The target is the sulfurtransferase TusD.

Target sequence: MILNYCMMVNSPAYGKQQTKTALQFAKTLLKCNHHINTIFFYQDGVTNANCLHTSASDEINIVLAWCQLAQKFKIKLNICVSASIRRGIINTEQTKLFNIKNTSSGNIQPDFNLVGLGSFAQELFICNRFIQF

Starting nanobody, numbered sequentially: QVQLVESGGGLVQPGGSLRLSCAASRSIDSNFLVGWYRQAPGKERESVASHYEGEPDYYADSVKGRFTISRDNAKNTVYLQMNSLKPEDTAVYYCTTLNFKTGEKSWGQGTQVTVSS

Folding the sequences together gives this model.
Amino acid sequence: MILNYCMMVNSPAYGKQQTKTALQFAKTLLKCNHHINTIFFYQDGVTNANCLHTSASDEINIVLAWCQLAQKFKIKLNICVSASIRRGIINTEQTKLFNIKNTSSGNIQPDFNLVGLGSFAQELFICNRFIQF
Amino acid sequence: QVQLVESGGGLVQPGGSLRLSCAASRSIDSNFLVGWYRQAPGKERESVASHYEGEPDYYADSVKGRFTISRDNAKNTVYLQMNSLKPEDTAVYYCTTLNFKTGEKSWGQGTQVTVSS
């Protein structure tokens, strides 16, 4: 039976093991021919969309890993707009709206979409499984 | 599993108001996303309003400024205040919850709202 998953990632890109666990879980699901409709990044999880992270030469680039996975399997990468603003994760439009100086393009990796938590509700009711990290 | 029972639907003239109620069978805490969906004949079910503690309430563009979601923790009840009703608001309205700790989803049975002269 093929299942559709929605994932929520609350854990930051770096500093906690839970995000690496989430990435491995997603890879395993896809190897097993299940589908992931959406990965929703909430709270500290929005830092997974920060394109200004750089990895040490011996570390995985978690932001890029999410993007590669999403591109290959057509997964929506969504970040919570309120959690993102609170944590300094912003797009070009928001730099203008909030009059943020010293940047014109913000720091959101292009593969990620800003959404409200309420719009994620529609995804949650059509998926078979909801898992969070 | 939380059981949900909607009430407050009915027939109302355009411009009128209704307040939908959704009683939950047990306590719903801050881990619950609560919301209202509607389904008109021949259309897909759509999210109308959602509430999650610590986040702005969500409203569909078609209802912004007219509908208000709220909850009464003492009564374990979720409300949808619907003002300035239009014929386009005619649908079956469903109360929903999702427990973010467990992944448990619940739907009510639905309550019919009909807006017609």

All structures and binding effects here are computed, not measured.

Problem: The starting nanobody is our template. After swapping its L to Y at position 33 and Y to A at 58, does predicted binding go down?

Solution: No, it stays about level. In CDR1, Y33 keeps target A121 and reaches G118, which position 58 releases. Binder Y37 loses its hydrogen bonds to the target backbone. Gains and losses may cancel, and neither swap is kept.

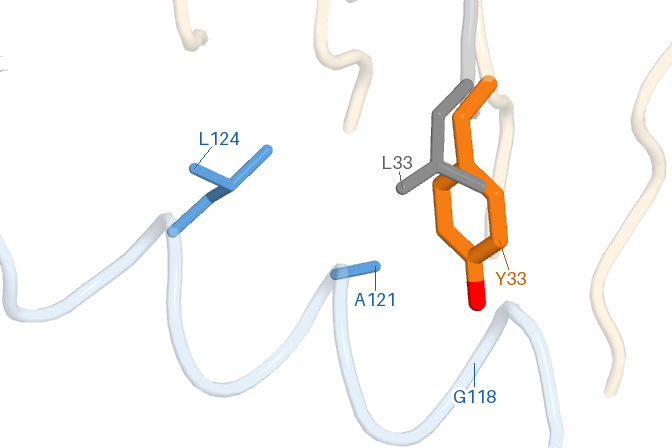
L to Y at 33 near target G118 and A121, with the old side chain gray, the new orange and target residues blue. Throughout, dashed lines are the polar contacts of just the one model drawn; the text follows the consensus of the predictions, so the two can differ.

Problem: Do S to H at position 50 and T to N at 96 make a weaker predicted binder?

Solution: Not weaker, roughly equivalent. H50 rests against target A121, which serine only grazed, while N96 lets go of target F125. One contact may offset the other, and the template stands.

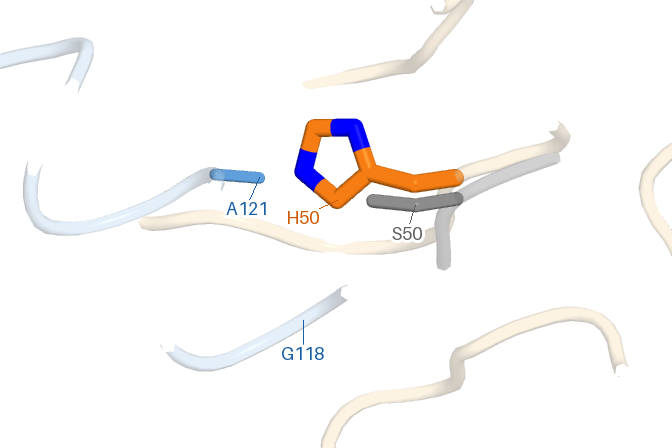
S to H at 50, beside target G118 and A121.

Problem: Label L to M at position 33 with K to Y at 105 as a predicted gain, loss or neutral.

Solution: A large loss, with no reliable placement. The template's K105 hydrogen-bonds to the backbone of target L124 and C127. Tyrosine probably cannot copy this, though M33 may also contribute.

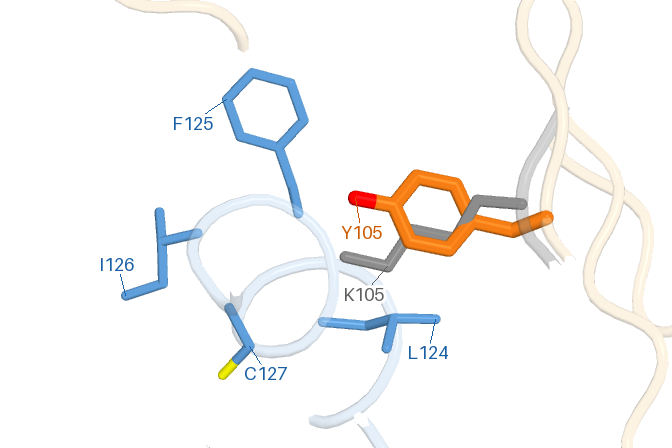
K to Y at 105, with target L124 through C127.

Problem: After L to K at position 98 and F to T at 100, does predicted binding fall?

Solution: Yes, sharply, and the docking becomes uncertain. Both original CDR3 residues touch target L124, and F100 also meets target M8, L117 and F130. A charge and a small polar group seem ill suited to this greasy patch.

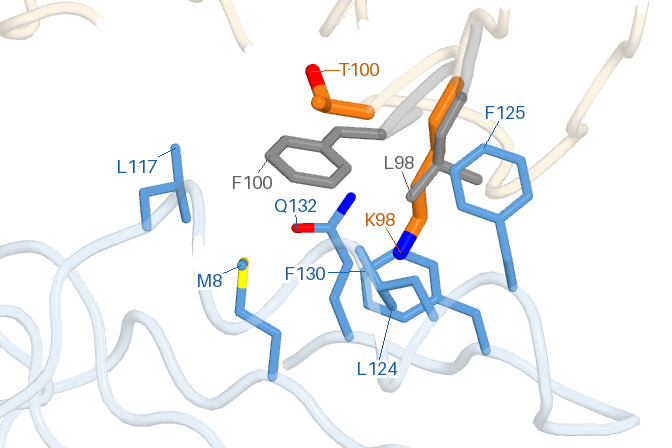
L to K at 98 and F to T at 100, overlaid on the earlier pose near target M8, L124 and F130.

Problem: Are S to G at position 50 and F to N at 100 expected to weaken the binder?

Solution: Yes, greatly, leaving no trustworthy complex. Binder S50 only brushes the target, so losing the well-surrounded F100 ring is the likelier cause.

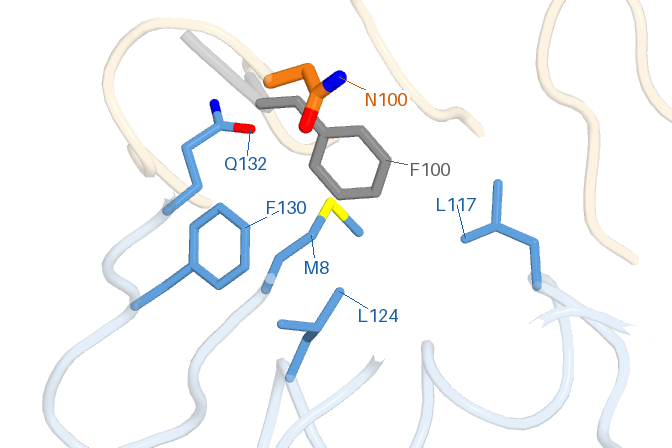
F to N at 100, overlaid on the earlier pose among target M8, L117, L124 and F130.

Problem: Classify the predicted effect of T to S at position 97 with F to H at 100.

Solution: A large loss, without a dependable pose. Binder T97 hardly meets the target, again suggesting position 100. Histidine keeps a ring but may be too polar to replace phenylalanine.

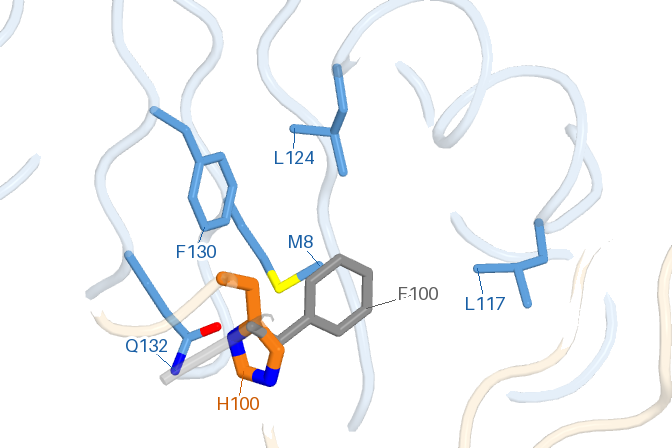
F to H at 100, among target M8, L117, L124 and F130.

Problem: With Y to F at position 52 and K to R at 105, does predicted binding drop?

Solution: Yes, it drops, and the new contacts are uncertain. F52 retains the ring that meets target L117 in the template, and R105 retains the charge. The missing hydroxyl or arginine's broader tip could be responsible.

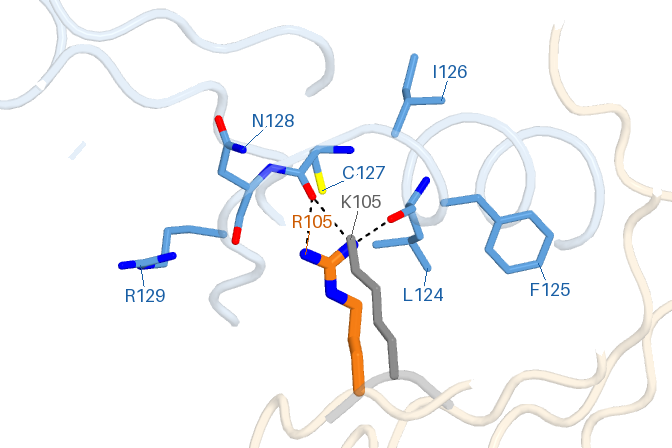
K to R at 105, alongside target L124 through R129.

Problem: Would L to F at position 33 and E to D at 55 give a weaker modelled binder?

Solution: Yes, much weaker, with no clear placement. Binder E55 hydrogen-bonds to target Y42 and S82, which the shorter aspartate may not reach. F33 might also crowd target A121.

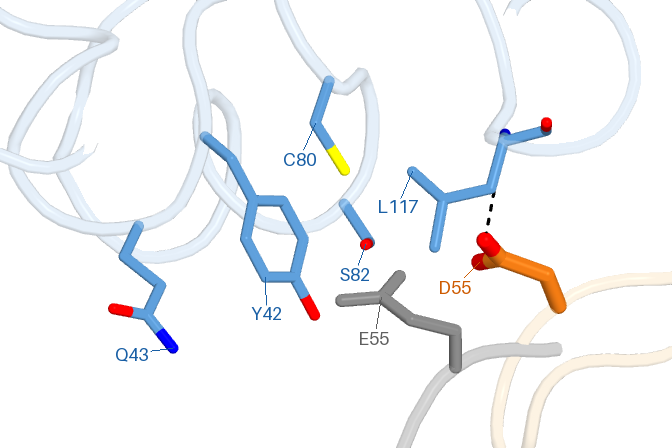
E to D at 55, near target Y42 and S82.

Problem: Is S to V at position 50 with L to F at 98 a predicted gain, loss or neutral?

Solution: A large gain. V50 sits against target L117 and A121, where serine offered little, and F98 keeps target L124 while adding F130. Fuller hydrophobic contact plausibly explains the pair's effect. This design becomes the template.

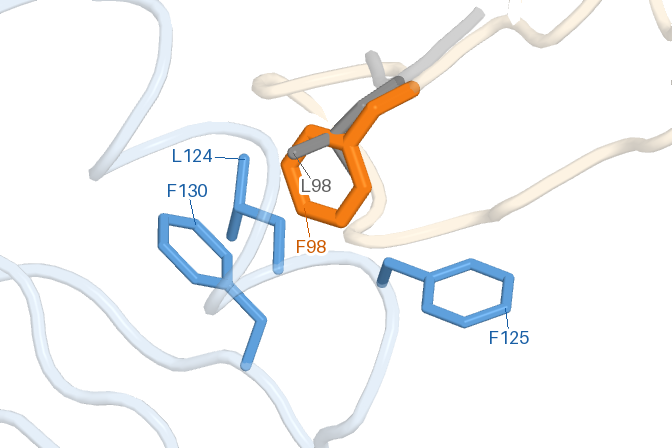
L to F at 98, with target L124, F125 and F130.

Problem: After Y to N at position 52 and E to Q at 55, does computed binding go down?

Solution: Yes, steeply, and no convincing pose emerges. In this template, Y52 touches target Y42 and L117, and E55 forms a salt bridge with target R86. The amides give up both ring and charge, and either may matter.

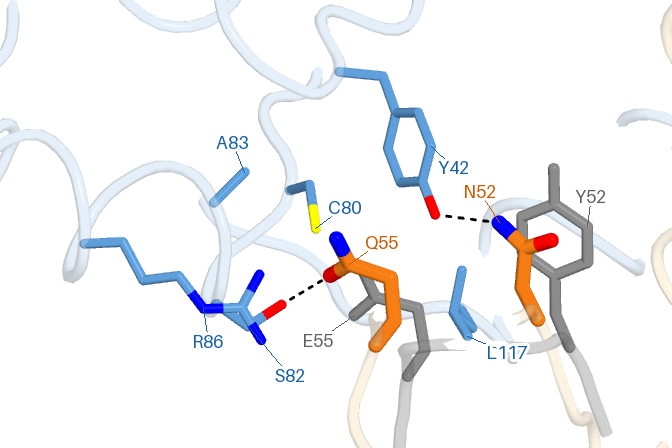
Y to N at 52 and E to Q at 55, near target Y42, S82, R86 and L117.

Problem: Do Y to M at position 52 and E to D at 104 weaken predicted binding?

Solution: No, they strengthen it. M52 keeps target Y42 and L117 and adds F120, perhaps because its flexible chain fits where a ring cannot. Position 104 makes no lasting contact before or after, so M52 is the likelier contributor, though it is not tested alone. Both swaps enter the template.

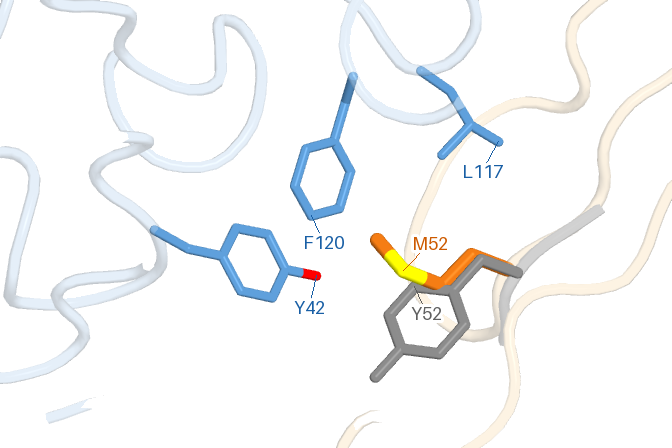
Y to M at 52, with target Y42, L117 and F120.

Problem: Label the predicted effect of V to S at position 50 with F to T at 98.

Solution: A large loss. S50 gives up target L117 and only skims A121, while T98 keeps target L124 and F130 but loses F125. Binder M52 also loses target Y42 and F120, suggesting that smaller, polar residues here loosen neighbouring contacts too.

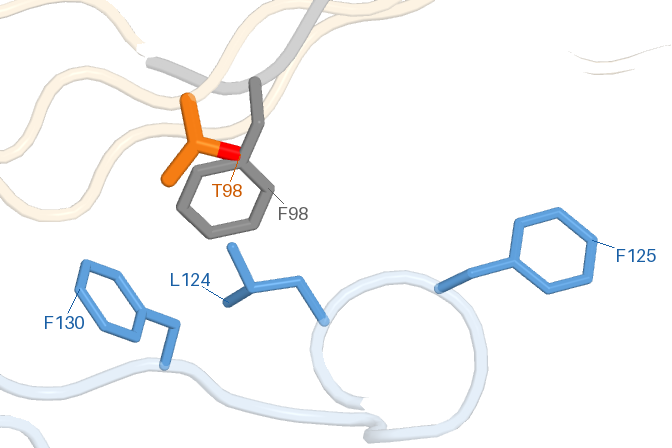
F to T at 98, beside target L124, F125 and F130.

Problem: Following G to A at position 54 and E to K at 55, does predicted binding decline?

Solution: Yes, heavily, with the placement unresolved. K55 puts a positive charge where glutamate paired with target R86, so repulsion is plausible. A54 may also restrict the CDR2 backbone.

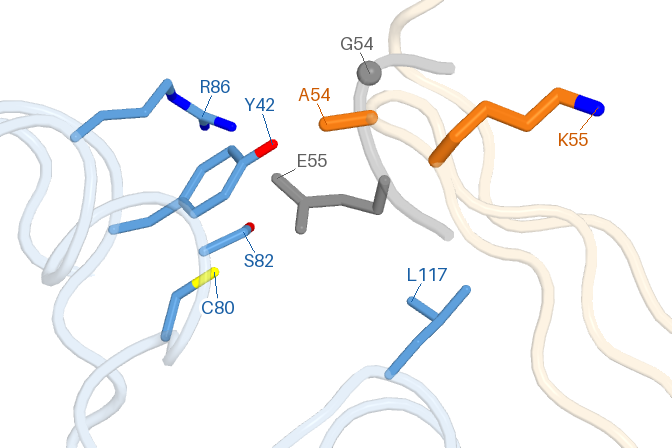
G to A at 54 and E to K at 55, overlaid on the earlier pose near target Y42, S82 and R86.

Problem: Should we expect a weaker binder from H to W at position 51 and T to W at 96?

Solution: No, it is predicted to be stronger. W96 spans target A121 and F125, whereas threonine reached only F125. W51, like histidine, merely grazes target L117, so the contacts point to position 96 without proving it. The template takes both swaps.

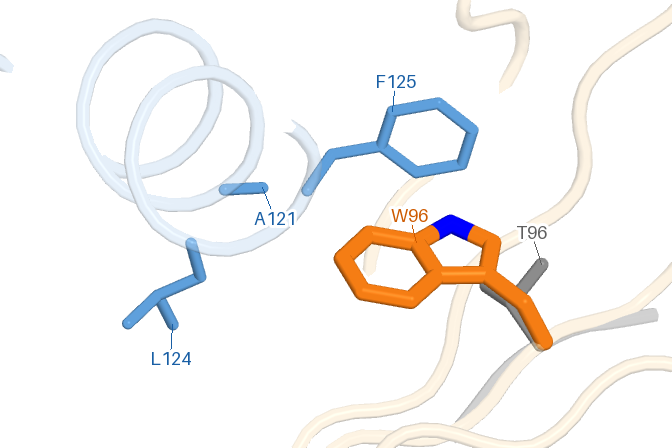
T to W at 96, with target A121, L124 and F125.

Problem: Gain, loss or neutral: what is predicted for G to I at position 54 with K to R at 105?

Solution: A large loss, with no credible docking. The template's K105 bonds to the backbone of target L124, F125 and C127, an arrangement arginine may not fit. Replacing glycine with branched isoleucine could also strain CDR2.

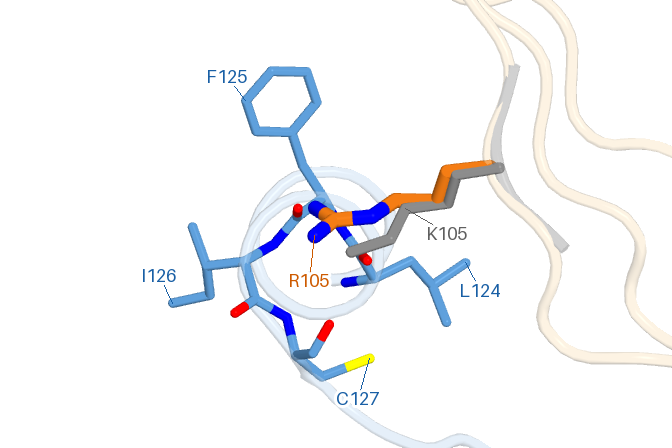
K to R at 105, overlaid on the earlier pose beside target L124 through C127.

Problem: After L to Y at position 33 and Y to F at 58, does modelled binding fall?

Solution: Yes, a long way, and the pose is unreliable. In the template, L33 touches target A121, and Y58 meets target L117 and G118. Y33 was tolerated earlier alongside A58, so its new surroundings or F58 may be responsible; the contacts do not settle it.

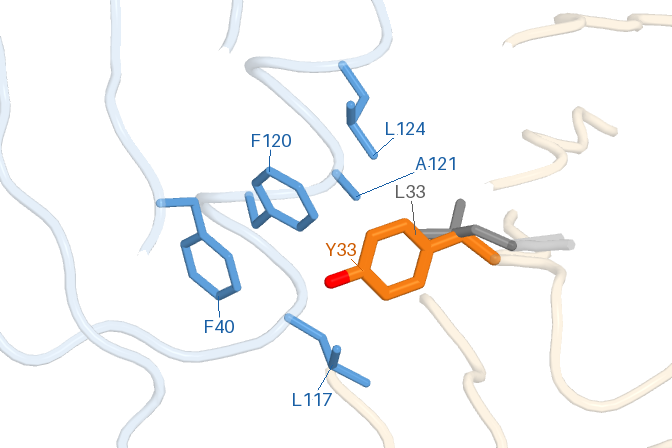
L to Y at 33, near target L117, F120 and A121.

Problem: Do W to F at position 96 and F to Y at 98 make a weaker predicted binder?

Solution: Yes, far weaker. F96 loses target A121, while Y98 keeps target L124 and F130 but brings a hydroxyl to a nonpolar surface. Binder F100 also loses target L124, and binder K105 loses target F125. Being aromatic is apparently not enough.

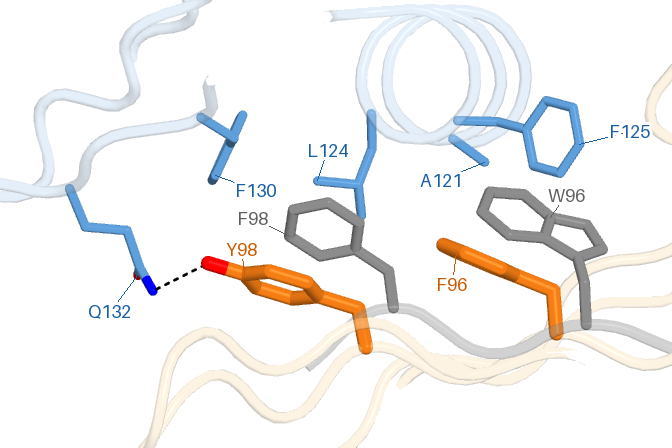
W to F at 96 and F to Y at 98, with target A121, L124, F125 and F130.

The best design carries V50, W51, M52, W96, F98 and D104. It is predicted to bind far better than the start, with a confidently modelled interface.

Final sequence: QVQLVESGGGLVQPGGSLRLSCAASRSIDSNFLVGWYRQAPGKERESVAVWMEGEPDYYADSVKGRFTISRDNAKNTVYLQMNSLKPEDTAVYYCWTFNFKTGDKSWGQGTQVTVSS

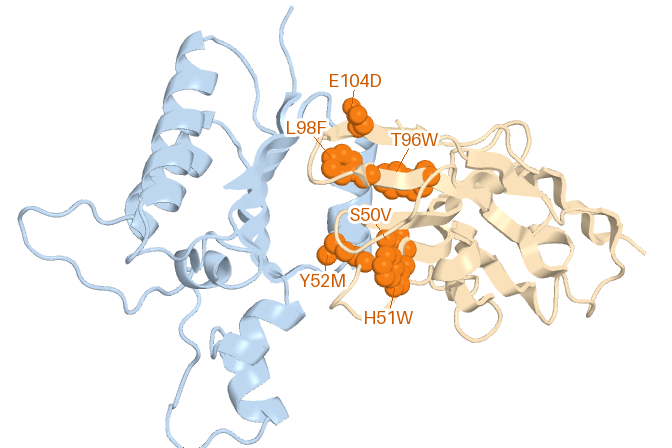
The final complex, with the target pale blue, the binder pale orange and side chains that differ from the start as orange spheres.

The predictions favor a binder that covers the target's helical face from L117 to F125, and nearby F130, with closely fitting hydrophobic side chains. On the binder, that means valine at 50, methionine at 52, tryptophan at 96 and phenylalanine at 98 and 100, supported by L33 and Y58. They also favor keeping the binder's polar anchors: E55 for target Y42 and S82, and K105 for the target backbone around L124 to C127.

Designs with smaller or more polar residues at binder positions 98 or 100 are disfavored, as are those replacing G54, E55 or K105, even conservatively. Because the swaps come in pairs, each single-position preference remains an inference.